Designing a minibinder for a Sphingomonadaceae tail assembly chaperone

The target is a tail assembly chaperone from Sphingomonadaceae, possibly just one domain of it.

Target sequence: MGSLKDVVVKRETVKTAGGDFTVGPLTASDILAIYVAHRGGLQSIFDAYKSGKDPAGIIIDIIATFPDIAAEVIARAADGDECDEATITTARTLDFGAQLDAIEKVGALTVSSVGGLGNLAALVERLAGSLNATMAQQESLSPDGSKTSASSAPSS

The binder has 65 residues and two helices.

Starting sequence: NSRRERMRELIERLREIAREFYRIDEELQKPGLSEEEERRLYERTIDNLFKLMETLDKVQEVLAQ

Predicted complex (target, then binder):
Amino acid sequence: MGSLKDVVVKRETVKTAGGDFTVGPLTASDILAIYVAHRGGLQSIFDAYKSGKDPAGIIIDIIATFPDIAAEVIARAADGDECDEATITTARTLDFGAQLDAIEKVGALTVSSVGGLGNLAALVERLAGSLNATMAQQESLSPDGSKTSASSAPSS
Amino acid sequence: NSRRERMRELIERLREIAREFYRIDEELQKPGLSEEEERRLYERTIDNLFKLMETLDKVQEVLAQ
């Protein structure tokens, strides 16, 4: 049994006219943070995926239509916890070919990352548990004799 | 109470989404994956991520109403 410190995180090199950098996989926290910050744009991307648009076309759409999403994906994958506004600004200014290459590599790395998907699964389970607890708490705190729809928040 | 039942269904969908991520993660740990196998796992991950996003949208709608 190996320790977490022995796990080698695979990285890929992205070549640019201004220099090379490496990217790694997105973490579960990265994925959720990007989703929360860019929900509207990601919904549009999701709709295109469901309609059968190929993955390369989707990445092109991200870069062309949602450059802030593209920049954040690249920046988080490149610098991890060191990611700051300067990293995001640099990622936004990369040429199109470099952005496309970076995002394709980040996607592949994120899918193949053992720690990334396991951590994402655990995060999703934690969210499900929190929602379940919230539902149970509302049941006990609102033993509602009033059926006037005054319970304001919809329940199901 | 259909809204309470809907939230319960969404919670179960989140749990199934988590189980699928664990299954994909387990497959990715196998040595000697072919390029085709890796591509299929990539597609499964993307599909599951979109299911997650769709489910989170529905959870938010239920909580907002």

The site is mostly helical and hydrophobic, with some charged residues. Binder helix 1 runs along the target from V111 to E139, while helix 2 reaches target Y35, R39, F46 and Y49. Every structure and outcome here is computed, and nothing was measured. Each trial mutates the binder and is compared with the parent sequence, the best design so far.

Trial 1. What affinity change is expected for R3E+D25Q?

Prediction: None to speak of. Position 3 has no steady target contact with either charge. Q25 keeps aspartate's packing on target L117 and trades target V114 for a backbone hydrogen bond to G118, apparently an even exchange.

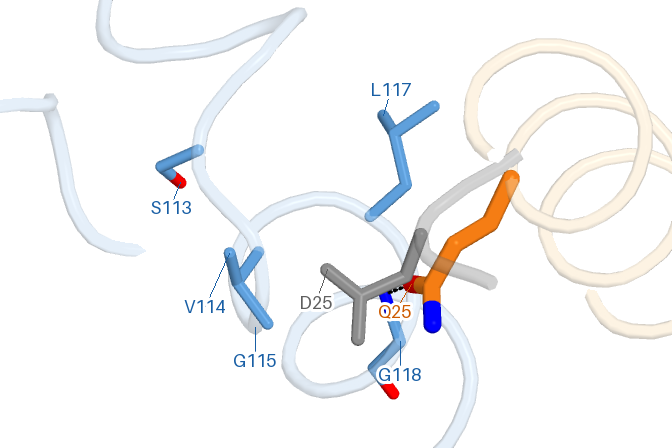
D25Q near target V114, L117 and G118, with the old side chain gray, the new one orange and target residues blue. These views use one predicted model apiece and draw its polar contacts as dashes; the text counts only contacts that most of the models share.

Trial 2. What is the verdict on I24L+E54D?

Prediction: Neutral. L24 only grazes target L117, where isoleucine packed, and the shorter D54 loses the salt bridge to target K50. Neither contact seems essential.

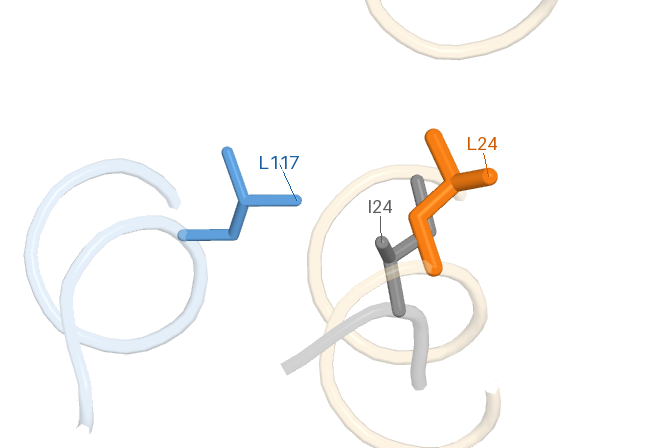
I24L beside target L117.

Trial 3. Is R3K+Q60K a gain-of-binding variant?

Prediction: No, binding is about the same. Position 3 stays away from the target. Like glutamine, K60 only brushes target R39, now with V36 as well.

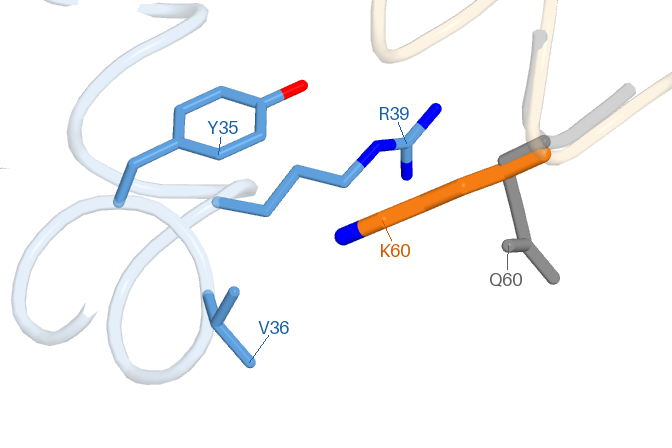
Q60K near target Y35, V36 and R39.

Trial 4. Does R4F+Y42F help or harm binding?

Prediction: Neither, really. F4 gives up a salt bridge to target E139 but packs against M135, Q138 and E139, which may compensate. Lacking the hydroxyl, binder F42 keeps target V111 and loses A108.

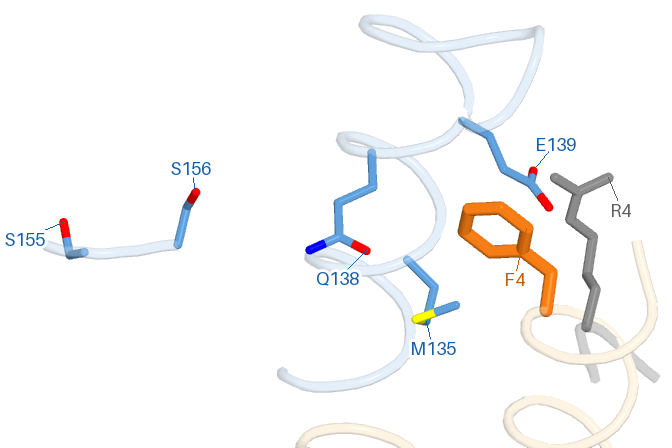
R4F with target M135, Q138 and E139.

Trial 5. Would the binder bind better or worse after D47N+L56I?

Prediction: It should be similar. N47 loosens its contact with target Y49. The branched I56 leaves target Y35 and just reaches L32 and L127. Both helix 2 positions seem to tolerate conservative swaps.

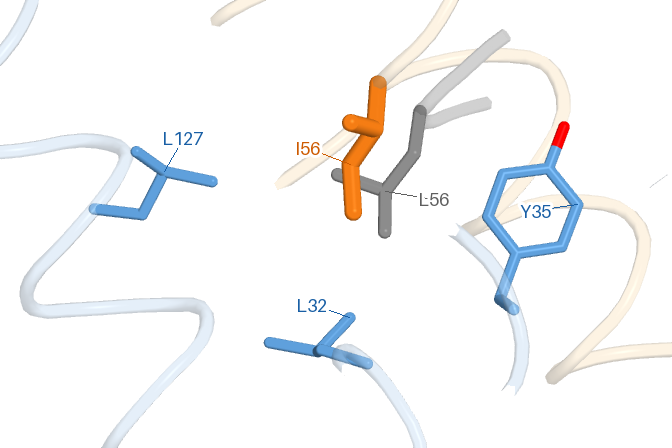
L56I among target L32, Y35 and L127.

Trial 6. How should affinity change with Q29Y+L49G?

Prediction: Hardly at all. Y29 touches target V114 more lightly than glutamine did. Binder L49 only skimmed target I31 and L120, so glycine removes little from the interface.

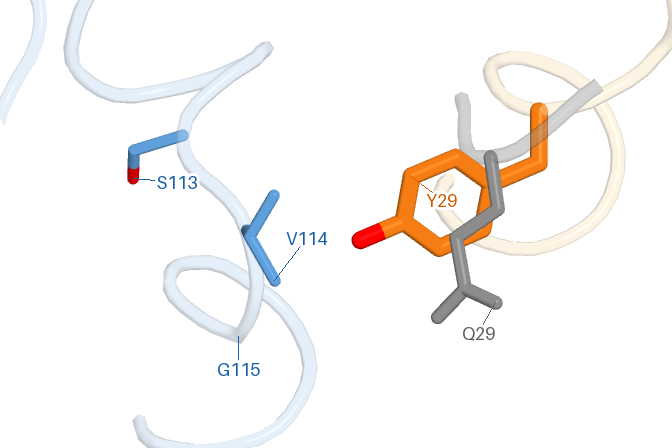
Q29Y near target S113, V114 and G115.

Trial 7. What is the verdict on I24M+E43G+V59L?

Prediction: Neutral. M24 eases off target L117, G43 drops a faint contact with target Y49, and L59 packs on target L131 as valine did. Binder D57 also loses a hydrogen bond to target Y35, at no evident net cost.

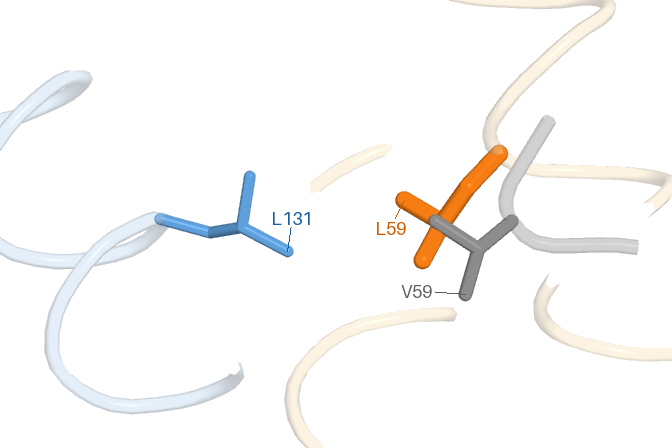
V59L against target L131.

Trial 8. Does R4Q+F50M gain binding?

Prediction: No, it stays level. Q4 keeps target M135 and E139 without the salt bridge. M50, flexible but still hydrophobic, covers target F46 and Y49 as the ring did and adds K50. The parent sequence remains the starting design.

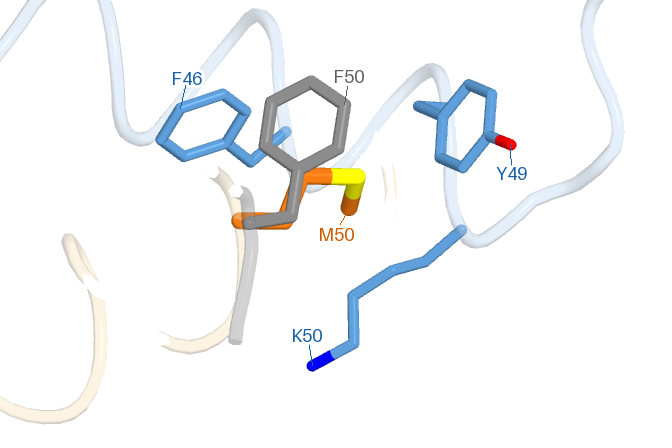
F50M with target F46, Y49 and K50.

Trial 9. Does A18M+D25T+L56T help or harm binding?

Prediction: It harms it greatly. No bound arrangement is modelled with confidence, so the new contacts are unknown. A18 sat against target A121, V124 and E125, where methionine may not fit. The threonines could also contribute, since they favor helices less and one replaces a leucine on target Y35.

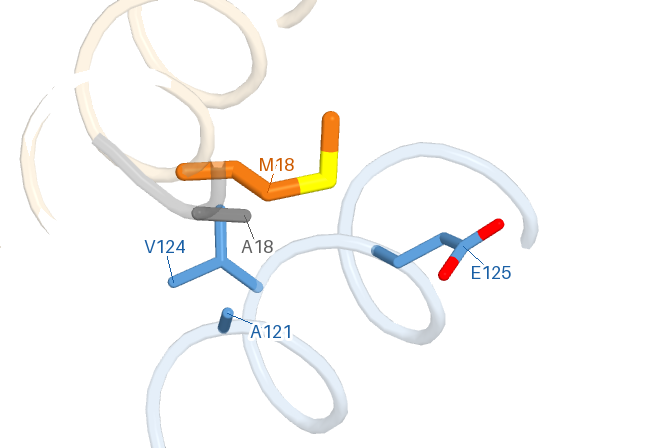
A18M with target A121, V124 and E125.

Trial 10. Is binding better or worse after M53F+Q60L?

Prediction: Far better. M53 contacted only target Y35, whereas F53 packs against I31, Y35 and L42, a hydrophobic cluster that plausibly suits a broad ring. L60 rests on target R39, which glutamine merely grazed. Either could contribute, and both enter the parent sequence.

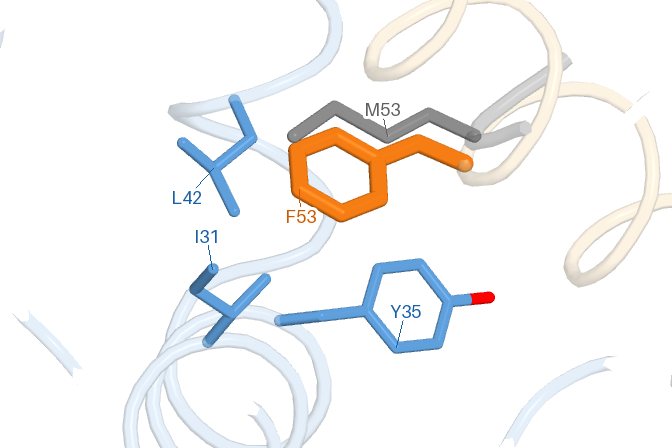
M53F among target I31, Y35 and L42.

Trial 11. What affinity change is expected for L28F+F53V+L60Q?

Prediction: A decrease. F28 adds target L117 to its V111 contact, but the small V53 loses target I31 and L42, touching Y35 and R39. Q60 leaves target R39, and binder D57 loses its hydrogen bonds to target Y35. The losses around helix 2 probably dominate.

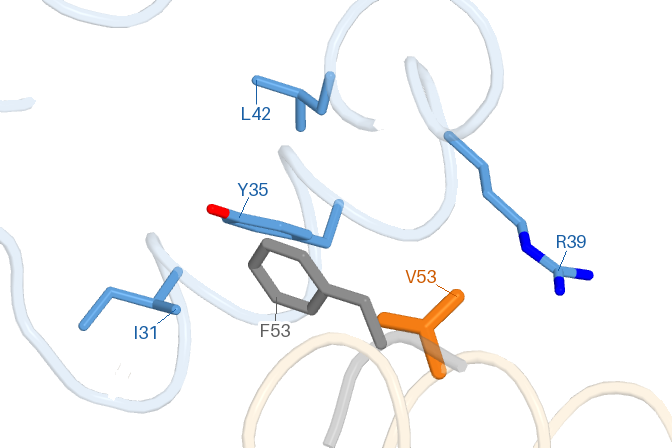
F53V with target I31, Y35, R39 and L42.

Trial 12. What is the verdict on Y22D+D25N?

Prediction: Beneficial. D22 gives up tyrosine's packing and its hydrogen bond to target E125, while N25 keeps target L117 but loses G118. Binder R15 now forms a salt bridge with target E125, perhaps because the tyrosine has made way. The direct contacts alone do not explain the gain. Both mutations are kept.

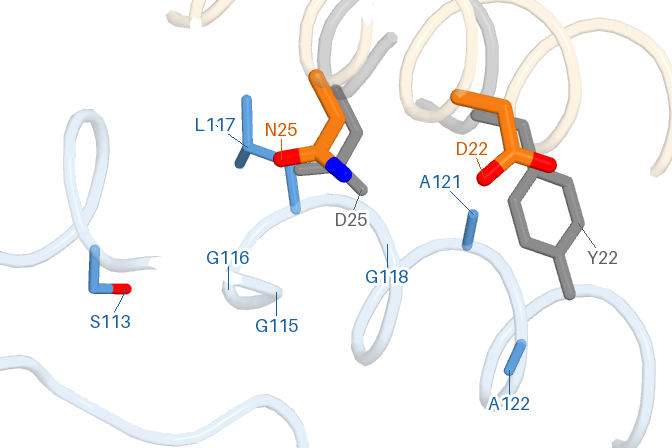
Y22D and D25N near target L117, G118 and A121.

Trial 13. Is D22R+F53M+K58R a gain-of-binding variant?

Prediction: No, it loses a great deal of binding. R22 pairs with target E125, and binder R15 loses that salt bridge. M53 keeps target Y35 and L42 but trades I31 for F46. Position 58 has no steady contact either way. Competition for the glutamate and removal of the ring are both plausible causes.

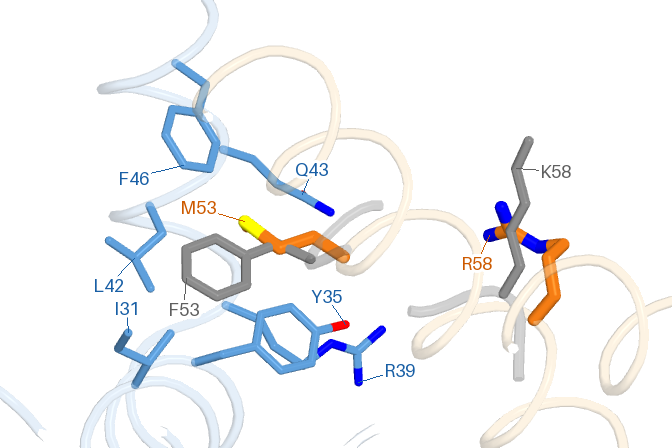
F53M and K58R, with target I31, Y35, L42 and F46.

Trial 14. Does R4K+I11G+T45D help or harm binding?

Prediction: It harms it badly. K4 gains a salt bridge to target E139, but G11 gives up most of isoleucine's packing on target A128, L131 and N132. D45 loses target V111 and puts a charge against the hydrophobic L117, from which binder I24 and N25 withdraw. The new ion pair apparently cannot offset so much lost packing.

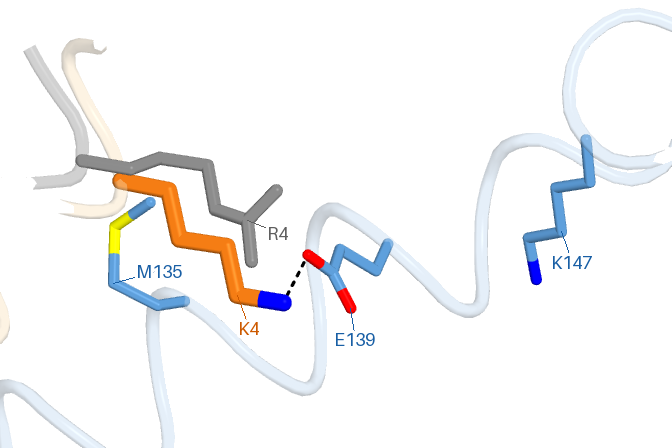
R4K near target M135 and E139.

Trial 15. Is binding better or worse after R39E+F53M+D57N?

Prediction: Worse. Binder position 39 has no steady target contact before or after. M53 again misses target I31, despite adding Q43 and F46. The uncharged N57 keeps its hydrogen bonds to target Y35 but loses the salt bridge to target R39. Either loss could matter.

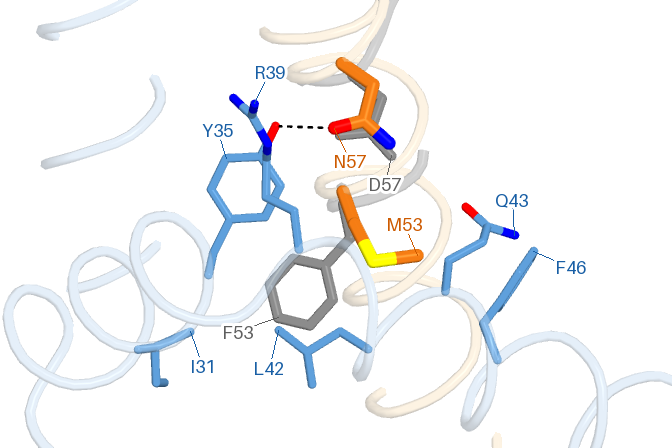
F53M and D57N with target I31, Y35, R39 and L42.

Trial 16. How should affinity change with R4Y+L14N?

Prediction: A large decrease. The binder shifts, and Y4 meets target N132 instead of E139. L14 packed on target V124 and A128, whereas N14 loses A128, touches E125 and hydrogen bonds to the backbone of A121. Binder I11 and A18 lose packing too. Since position 4 accepted a ring earlier, the polar side chain at 14 is the likelier cause.

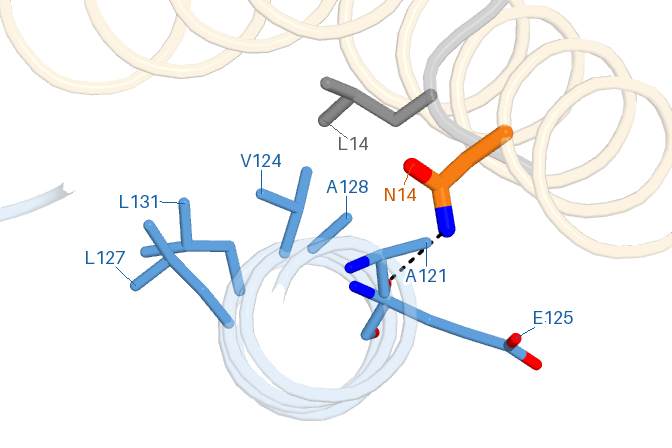
L14N among target A121, V124, E125 and A128.

Trial 17. What is the verdict on L28F+E38F+V59T?

Prediction: Beneficial. F28 spans target V111 and L117, where leucine reached only V111. F38 packs on target A108, where glutamate had no steady contact, and T59 retains valine's contact with target L131. Wider hydrophobic coverage is a reasonable explanation, though F28 also appeared in a weaker variant and no mutation is isolated. All three are kept.

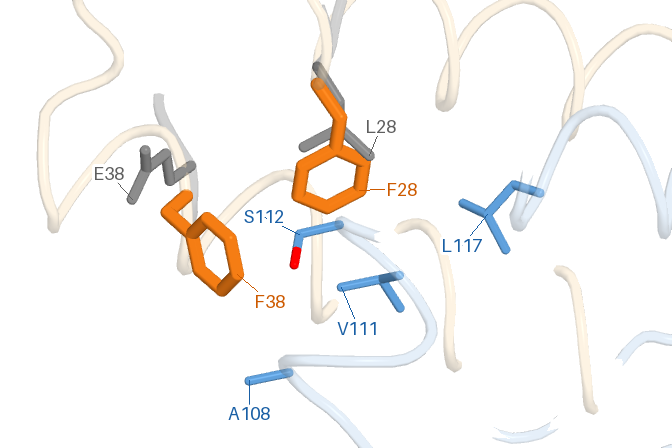
L28F and E38F with target A108, V111, S112 and L117.

The best design overall carries Y22D+D25N+L28F+E38F+M53F+V59T+Q60L. It is predicted to bind far better than the start, with a confidently modelled interface.

Final sequence: NSRRERMRELIERLREIAREFDRINEEFQKPGLSEEEFRRLYERTIDNLFKLFETLDKTLEVLAQ

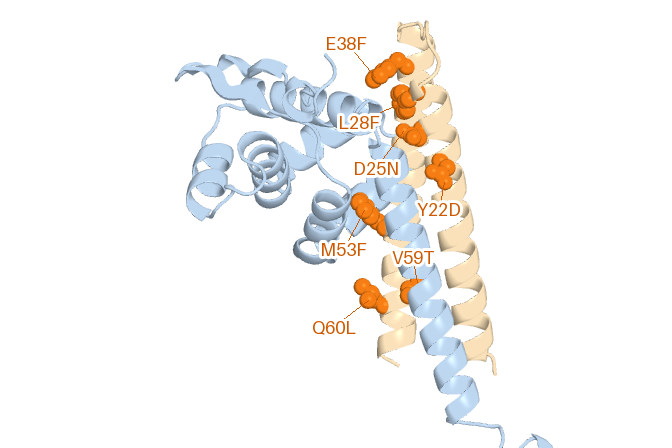
The final complex, with the target pale blue, the binder pale orange and side chains that differ from the start as orange spheres.

The predictions favor continuous hydrophobic packing along both binder helices, though mutations always came in groups, so individual roles are inferred. On helix 1, they favor aliphatic I11 and L14 and a small A18 against the target stretch from A121 to N132. Binder F21, never varied, lies on target L117, L120 and A121. Rings at binder 28 and 38 and an uncharged T45 cover target A108, V111 and L117. On helix 2, they favor F53 in the target's I31, Y35 and L42 cluster, L60 on target Y35 and R39, and a hydrophobic residue at 50 against target F46 and Y49.

Among polar contacts, the predictions favor an acidic binder D57 facing target R39, and short D22 and N25 side chains, with binder R15 paired to target E125. Binder positions 3, 4, 24 and 59 look tolerant. They argue against glycine at binder 11, a polar residue at 14, bulk at 18, arginine at 22, a negative charge at 45, and exchanging the ring at 53 for valine or methionine.